Editing a minibinder against a Gimesia HPF/RaiA protein

The target is an HPF/RaiA family ribosome-associated protein from Gimesia. Its site lies mainly on beta strands, where small polar and hydrophobic side chains mix with charged ones. All structures and binding effects here are computed, not measured in a laboratory.

Target sequence: MMKEYKFELVASPKDCSSRAREFIETQWMNAVERVEDWIKAVSISLTDLNGPRGGLGKRCCIVVHSRTGSPIIVKETHEKATIAFRNAIKRTAHSLKRKVARKREYKRKRYLFDIDE

Starting binder, 93 residues: MSFLELVEFFVNDEGNPALLGFEYAFSAFLKKIKDEELKSILRSIYIEFQFEVADLYESGASEEEIERLVIKVARIIDNAYDEYKRRNGSSSQ

Modelled complex:
């Protein structure tokens, strides 16, 4: 099924297997299904914070460019990569849905204003 | 065409915000590169950039500050590309 927007997942193969890529894409598509028409572009970056420093944690960053205003940007860090990207997807989808809801409310208020005047 | 020039094309000629122009430029730039080691280096720079831009947004940075970071990282990518080509003498890109 074709996406109507640009979707990019950036990760090294060692940080994200082919199965993980497919799972992340499916999780994303499900999370934004009702608002996907408002998306222009999405990038998801997944990496291991431990590489150069040996610390603990997988990191996920999601950047969403919507039709409205500033981009939505979310970072998550967790010991497990699956939790990092699931949390990042959840927060991003929530923020996008709130932005869309505000836009729909503004359109409704403008309509009512025009009628009353 | 350098990476910075490609970013400027997507921003100035296509009218995209700096961050989105960077995203489009990166996708286009990597498509022309066949060397997997070079791609890996550039992807690492891109990922670090994404986390840096996220930090700036969290701190309330202006769009001007975001644009400065975009230009800075675009130059880092061009430098990394040129350094790689100089060290390896590759003719295949």
């Amino acid at each position: 099924m074709m996406k109507e927007y640009k979707f990019e997942l950036v990760a090294s193969p060692k940080d994200c297997s082919s199965r993980a890529r497919e799972f992340i894409e499916t999780q994303w598509m499900n999370a934004v299904e009702r608002v996907e028409d408002w998306i222009k572009a999405v990038s998801i970056s997944l990496t291991d914070l431990n590489g150069p420093r040996g610390g603990l944690g997988k990191r996920c960053c999601i950047v969403v460019h919507s039709r409205t205003g500033s981009p939505i940007i979310v970072k998550e860090t967790h010991e497990k990569a699956t939790i990092a990207f699931r949390n990042a997807i959840k927060r991003t989808a929530h923020s996008l849905k709130r932005k869309v809801a505000r836009k729909r409310e503004y359109k409704r208020k403008r309509y009512l204003f025009d009628i009353d005047e | 065409m350098s990476f910075l020039e490609l970013v400027e094309f997507f921003v100035n000629d296509e009218g995209n915000p700096a961050l989105l122009g960077f995203e489009y430029a990166f996708s286009a730039f990597l498509k022309k590169i066949k060397d997997e080691e070079l791609k890996s280096i550039l992807r690492s720079i891109y990922i670090e950039f994404q986390f840096e831009v996220a930090d700036l947004y969290e701190s309330g940075a202006s769009e001007e500050e975001i644009e400065r970071l975009v230009i800075k990282v675009a130059r880092i990518i061009d430098n990394a590309y040129d350094e790689y080509k100089r060290r390896n003498g590759s003719s295949s890109q």

Each step edits the template, meaning the best binder design so far.

Q: Are Tyr24 to Arg, Phe51 to Glu and Tyr57 to Gly together expected to enhance or reduce affinity?

A: They are expected to reduce it sharply. The lost rings lie against target Lys6, the Arg59 to Cys61 stretch with Lys75, and Pro71 with Ile73, respectively. No reliable pose emerges, plausibly because charged residues and glycine cannot replace that packing.

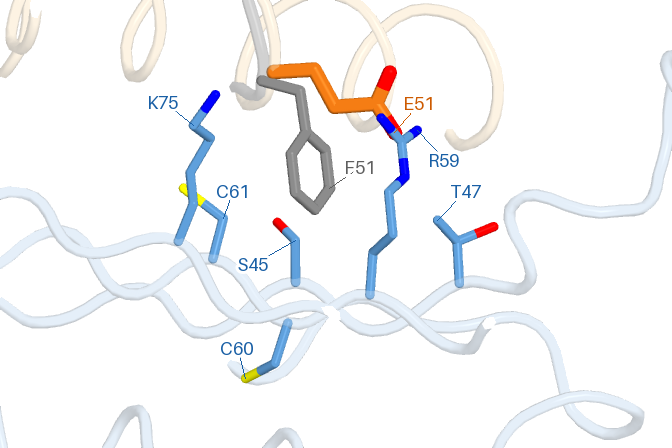
Phe51 to Glu near target Arg59, Cys61 and Lys75, with the old side chain gray, the new orange and target residues blue. Throughout, dashed lines are the polar contacts of just the one model drawn; the text goes by what most predictions agree on, which may be fewer bonds.

Q: With Tyr24 to Trp, Tyr46 to Thr and Phe51 to Tyr, does the modelled binder hold on as well as before?

A: No, far less well, and its placement becomes uncertain. Threonine may be too short to cover target Val10 as Tyr46 does, while the enlarged rings may fit poorly.

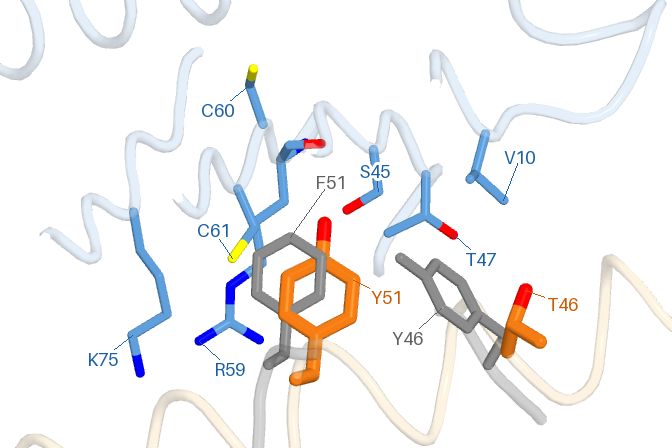
Phe51 to Tyr and Tyr46 to Thr, with target Val10 and Cys61.

Q: Do Glu23 to Tyr, Ser27 to Ala and Phe51 to Leu make a stronger or weaker predicted binder?

A: A much weaker one, with no dependable pose. Alanine cannot make Ser27's hydrogen bonds from helix 2 to target Lys6 and Glu8, though any of the edits could be responsible.

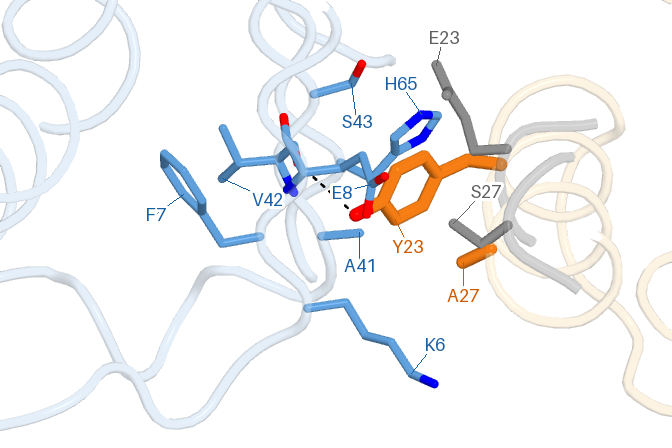
Glu23 to Tyr and Ser27 to Ala, with target Lys6 and Glu8.

Q: Should Ile47 to Met, Ala54 to Ile and Asp55 to Arg be considered a downgrade?

A: Yes, a large predicted downgrade, with the new contacts unresolved. On helix 3, Ile47 rests on target Val10, Ser45 and Thr47, while Ala54 and Asp55 meet target Lys75. Arginine may turn Asp55's salt bridge into repulsion.

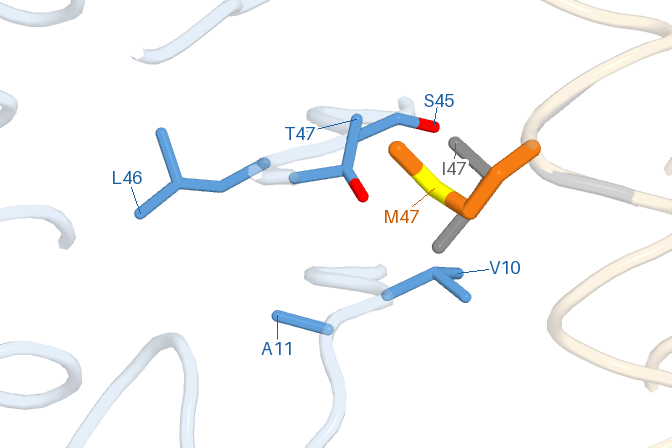
Ile47 to Met, with target Val10, Ser45 and Thr47.

Q: Do Leu19 to Asn, Glu23 to Gln and Asp55 to Glu tend to improve or spoil predicted binding?

A: They spoil it badly, leaving no trustworthy pose. Asparagine may lose Leu19's packing against target His65, and glutamate, though still acidic, may misalign the bridge to target Lys75.

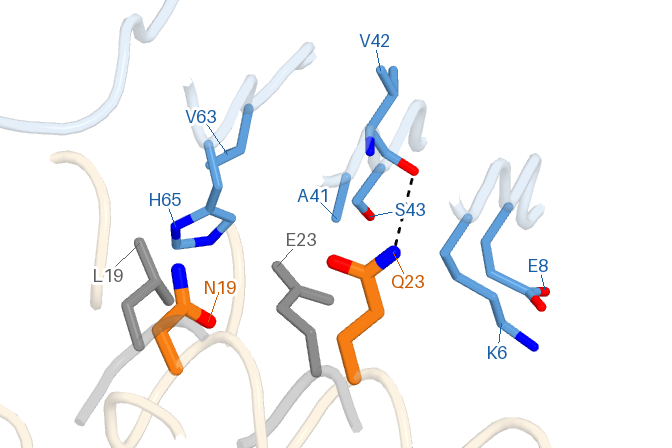
Glu23 to Gln and Leu19 to Asn, with target Ser43 and His65.

Q: Should Ala54 to Ser go into affinity maturation?

A: No; it undermines predicted binding. Both side chains sit against target Lys75, so contacts alone do not explain the loss. Perhaps a methyl suits lysine's hydrocarbon stem better than a hydroxyl does.

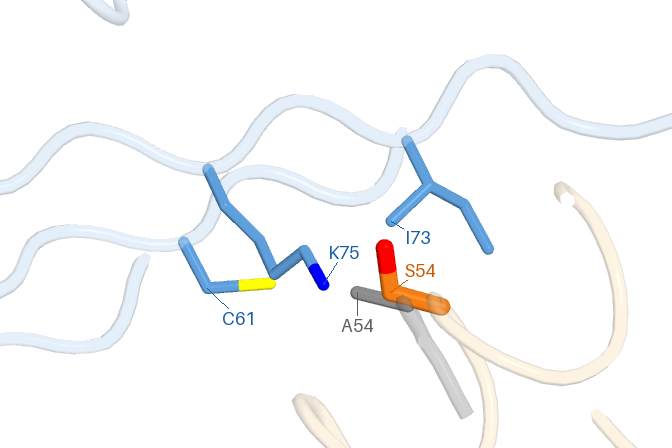
Ala54 to Ser, with target Cys61, Ile73 and Lys75.

Q: Are Leu20 to Asn, Ser27 to Arg and Ile47 to His expected to enhance or reduce affinity?

A: A steep reduction is expected, without a settled pose. Polar groups replace Leu20, which covers target Lys40 and His65, and the equally hydrophobic Ile47. Arginine may also repel target Lys6.

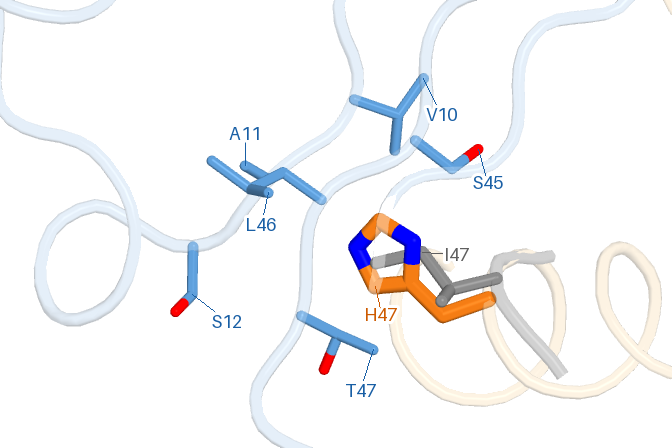
Ile47 to His, with target Val10, Ser45 and Thr47.

Q: With Glu23 to Asn, Tyr46 to Gln and Phe51 to Ile, is the predicted hold as good as before?

A: No, it is far poorer, and the docking is uncertain. Helix 3 loses the rings covering target Val10 and Cys61, probably giving up broad packing surfaces.

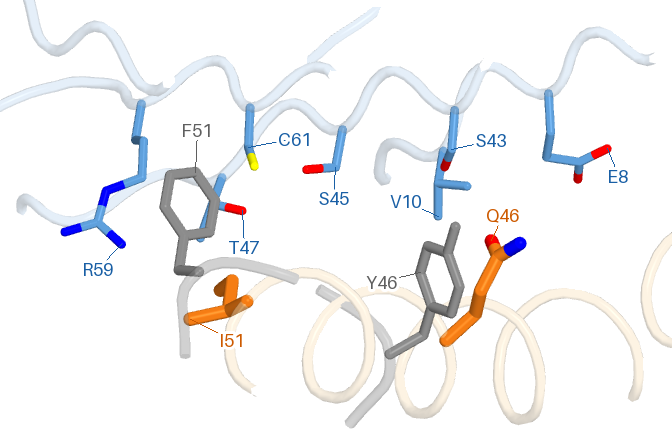
Phe51 to Ile and Tyr46 to Gln, with target Val10 and Cys61.

Q: Which describes the variant with Tyr24 to Glu, Tyr46 to Trp and Phe51 to Ile: stronger or weaker in prediction?

A: Much weaker, with no clear placement. Keeping a ring for target Val10 is not enough here. Tryptophan may be oversized, or the rings lost beside target Lys6 and Cys61 may matter more.

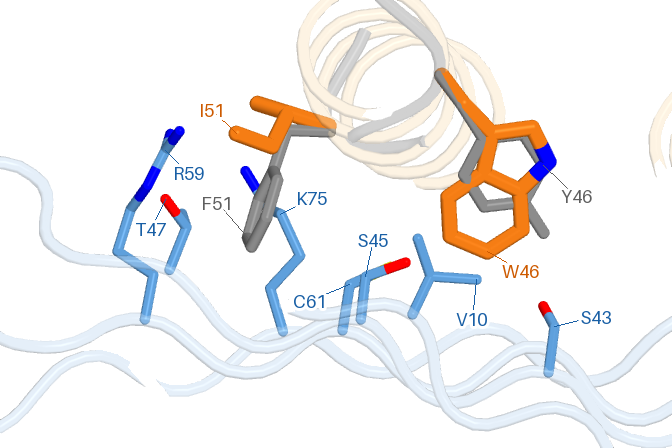
Phe51 to Ile and Tyr46 to Trp, with target Val10 and Cys61.

Q: Do Arg43 to Met, Tyr46 to Ile and Ala54 to Arg amount to a downgrade?

A: Yes, a severe one is predicted, and no convincing complex results. Two contacts with target Val10 are altered, and a bulky cation replaces the alanine against target Lys75, possibly crowding and repelling it.

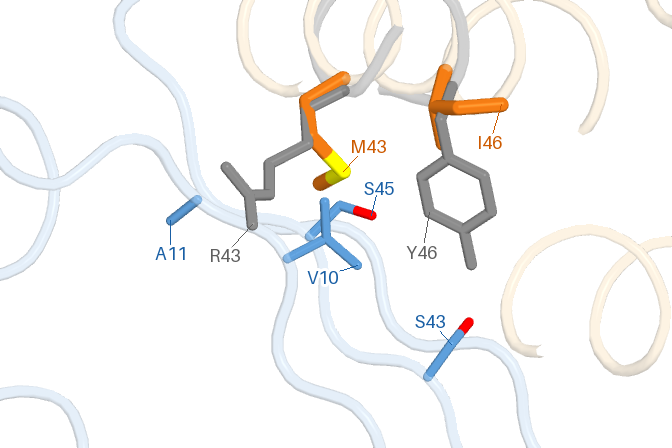
Tyr46 to Ile and Arg43 to Met, with target Val10 and Ser43.

Q: Does Asp35 to Ser improve or spoil computed binding?

A: It seems to do neither, and the template stays. Neither residue at this loop position keeps contact with the target, which probably explains the indifference.

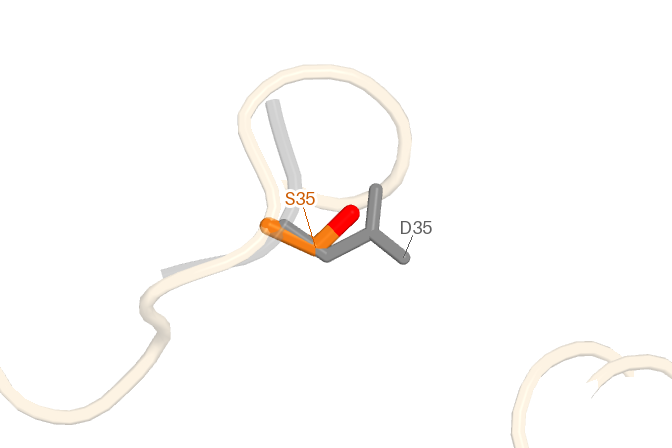
Asp35 to Ser, with no target residue close enough to draw.

Q: Should Asp55 to Met go into affinity maturation?

A: No; predicted binding falls sharply, and the pose becomes unreliable. Neutral methionine cannot form Asp55's salt bridge with target Lys75. This lone edit suggests that the charge pair is an anchor.

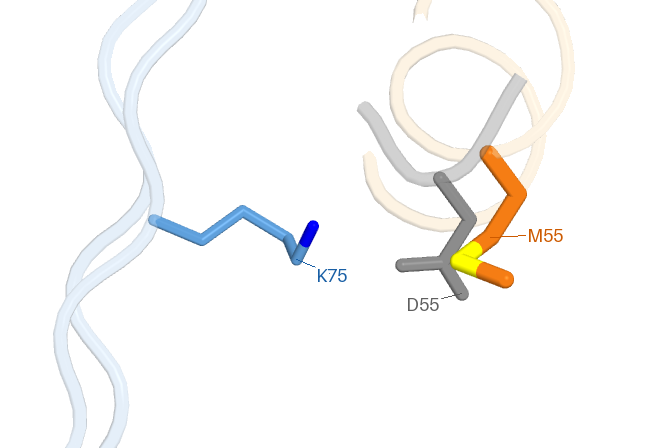
Asp55 to Met, with target Lys75.

Q: Are Leu20 to Phe, Phe51 to Met and Asp55 to Asn expected to enhance or reduce affinity?

A: They are expected to reduce it greatly, with no assured pose. Losing the charge facing target Lys75 could suffice, as the previous step suggests, but altered packing against target His65 and Cys61 may contribute.

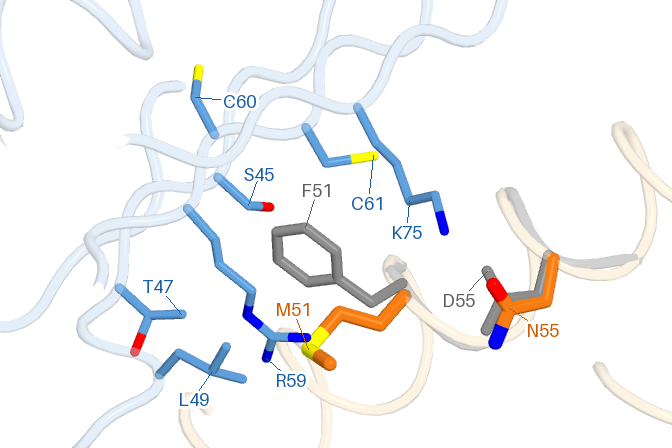
Phe51 to Met and Asp55 to Asn, with target Cys61 and Lys75.

Q: Does the modelled Glu58 to Asp variant hold on as well as before?

A: Yes, about as well, and the template is unchanged. Both acids form a salt bridge with target Lys75, so this position apparently tolerates a shorter reach.

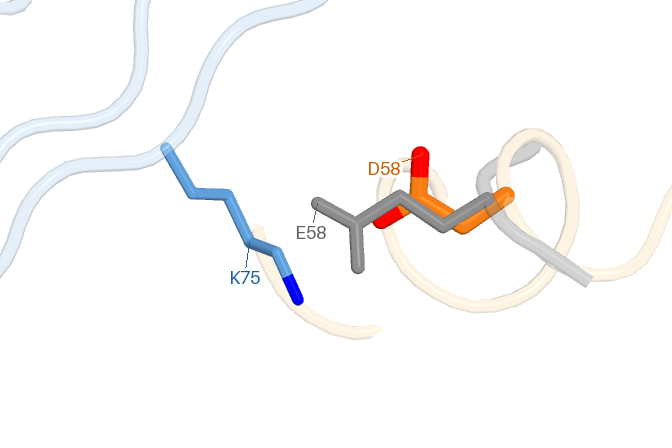
Glu58 to Asp, with target Lys75.

Q: Does Tyr46 to Phe give a stronger or weaker predicted binder?

A: A stronger one, which becomes the template. The ring stays on target Val10 while the hydrogen bond to target Ser43 disappears. Burying the hydroxyl may cost more than that bond repays.

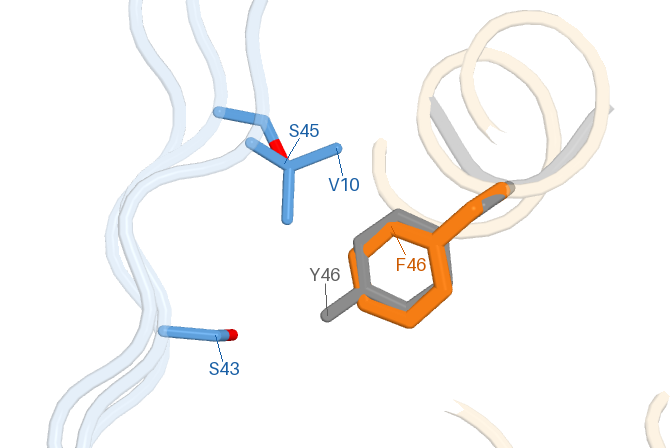
Tyr46 to Phe, with target Val10, Ser43 and Ser45.

Q: Should Ser40 to Asp, Arg43 to Gly and Ala54 to Ser be considered a downgrade?

A: Yes, a predicted downgrade. Position 40, previously without steady contact, now grazes target Ser12 and Pro13, while Gly43 loses most contact with target Val10. Binder Glu23 gains a hydrogen bond to target Ser43, and binder Ser27 settles against target Lys6. Ser54, still against target Lys75, is a likely culprit because it is unfavorable alone.

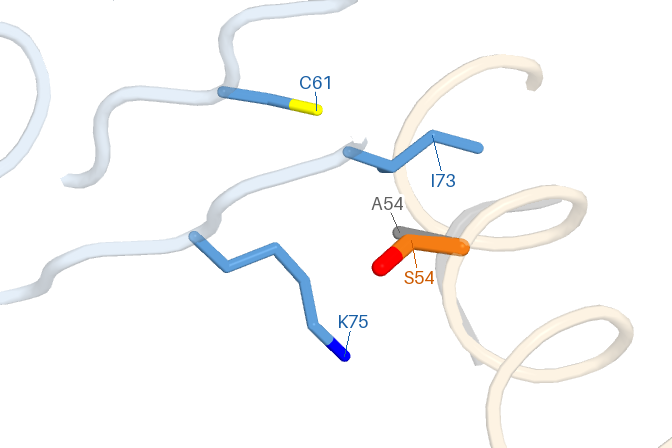
Ala54 to Ser, with target Cys61, Ile73 and Lys75.

Q: Do Phe26 to Tyr, Ile33 to Phe and Tyr57 to Phe improve or spoil predicted binding?

A: They improve it, and all three join the template. Tyr26 leans on target Glu8, whereas Phe26 has no lasting contact. Loop position 33 remains uninvolved, and Phe57 keeps target Ile73 but loses Pro71. Binder Arg43 also reaches target Ala11 and Ser12. The added packing may help, but no edit is isolated.

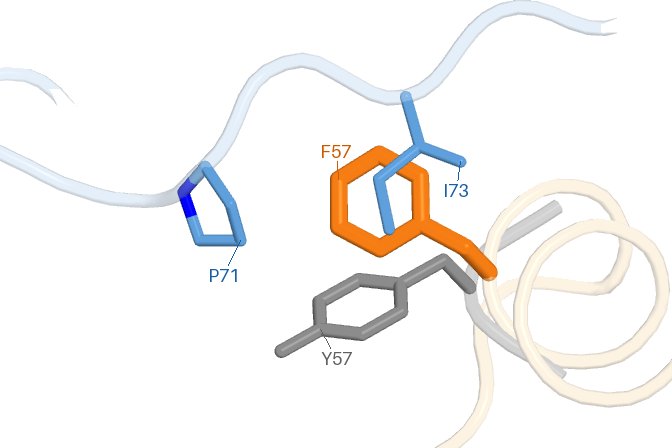
Tyr57 to Phe, with target Pro71 and Ile73.

Q: Should Glu23 to Leu, Arg43 to Gly and Val73 to Lys go into affinity maturation?

A: Yes; together they boost predicted binding and enter the template. Position 23 trades a hydrogen bond to target His65 for packing against target Glu8 and Ser43. Gly43 gives up target Ala11 and Ser12 and only brushes Val10, while binder position 73, on helix 4, has no steady contact either way. Binder Ser27 gains packing with target Lys6 and Glu8, and binder Phe46 with target Ser43. Removing an acid near target Glu8 may allow a closer fit.

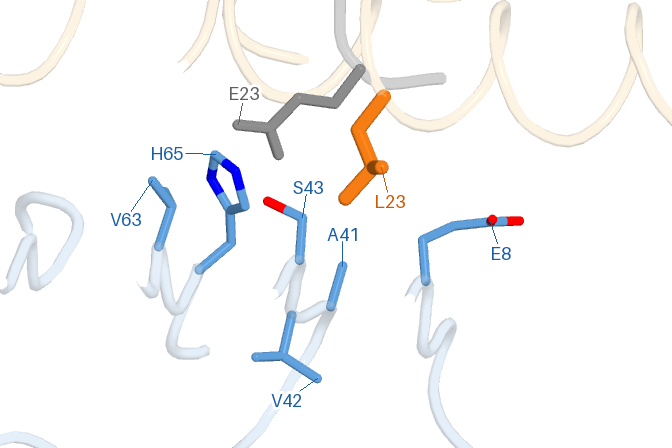
Glu23 to Leu, with target Glu8, Ser43 and His65.

Q: Are Leu19 to Tyr, Leu23 to Gln and Phe46 to Gln expected to enhance or reduce affinity?

A: A large reduction is expected, with no credible pose. The glutamines replace hydrophobic cover over target Glu8, Val10 and Ser43, and tyrosine may crowd target His65, where Leu19 fits.

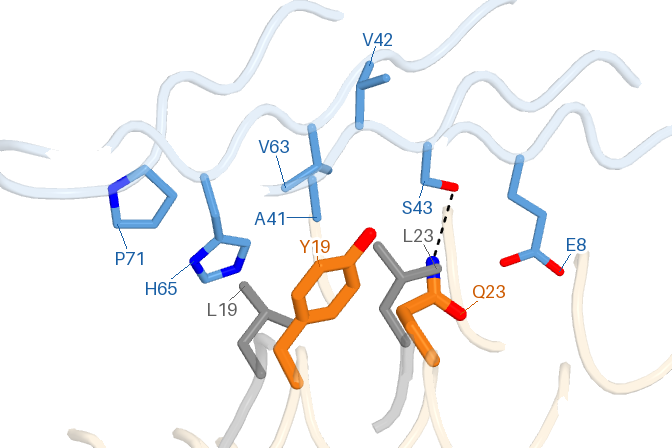
Leu19 to Tyr and Leu23 to Gln, with target Glu8 and His65.

The best design carries Glu23 to Leu, Phe26 to Tyr, Ile33 to Phe, Arg43 to Gly, Tyr46 to Phe, Tyr57 to Phe and Val73 to Lys. It is predicted to be far better than the start, with a confidently modelled interface.

Final sequence: MSFLELVEFFVNDEGNPALLGFLYAYSAFLKKFKDEELKSILGSIFIEFQFEVADLFESGASEEEIERLVIKKARIIDNAYDEYKRRNGSSSQ

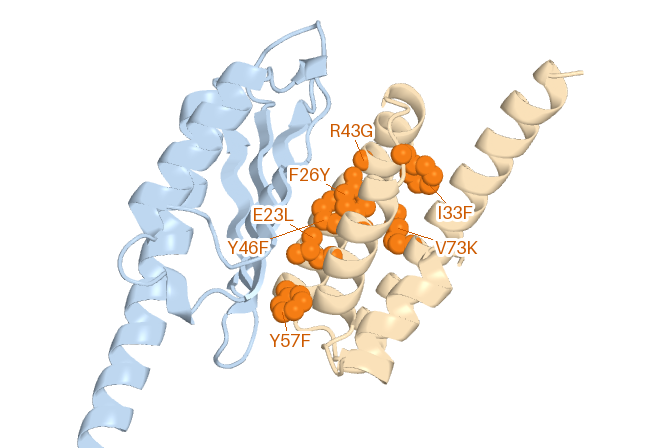
The final complex, with the target pale blue, the binder pale orange and side chains that differ from the start as orange spheres.

The predictions favor hydrophobic packing across the target's strands. On binder helix 3, Phe46 and Ile47 cover target Val10, Phe51 spans target Thr47, Arg59 to Cys61 and Lys75, and Phe57 meets target Ile73 and, in the final complex, Pro71. On helix 2, Leu19 and Leu20 meet target His65, and Leu23 covers target Glu8 and Ser43.

The favored polar contacts are specific. Binder Ser27 hydrogen-bonds to target Lys6 and Glu8, and the unedited binder Gln50 to target Ser43, Ser45 and the Cys61 backbone. Target Lys75 is best served by a small, nonpolar residue at binder position 54, aspartate at 55 and either acid at 58. The predictions argue against a hydroxyl at 46 or 54 and against removing the charge at 55. Replacing Phe51 also looks risky, although that evidence comes only from combined edits.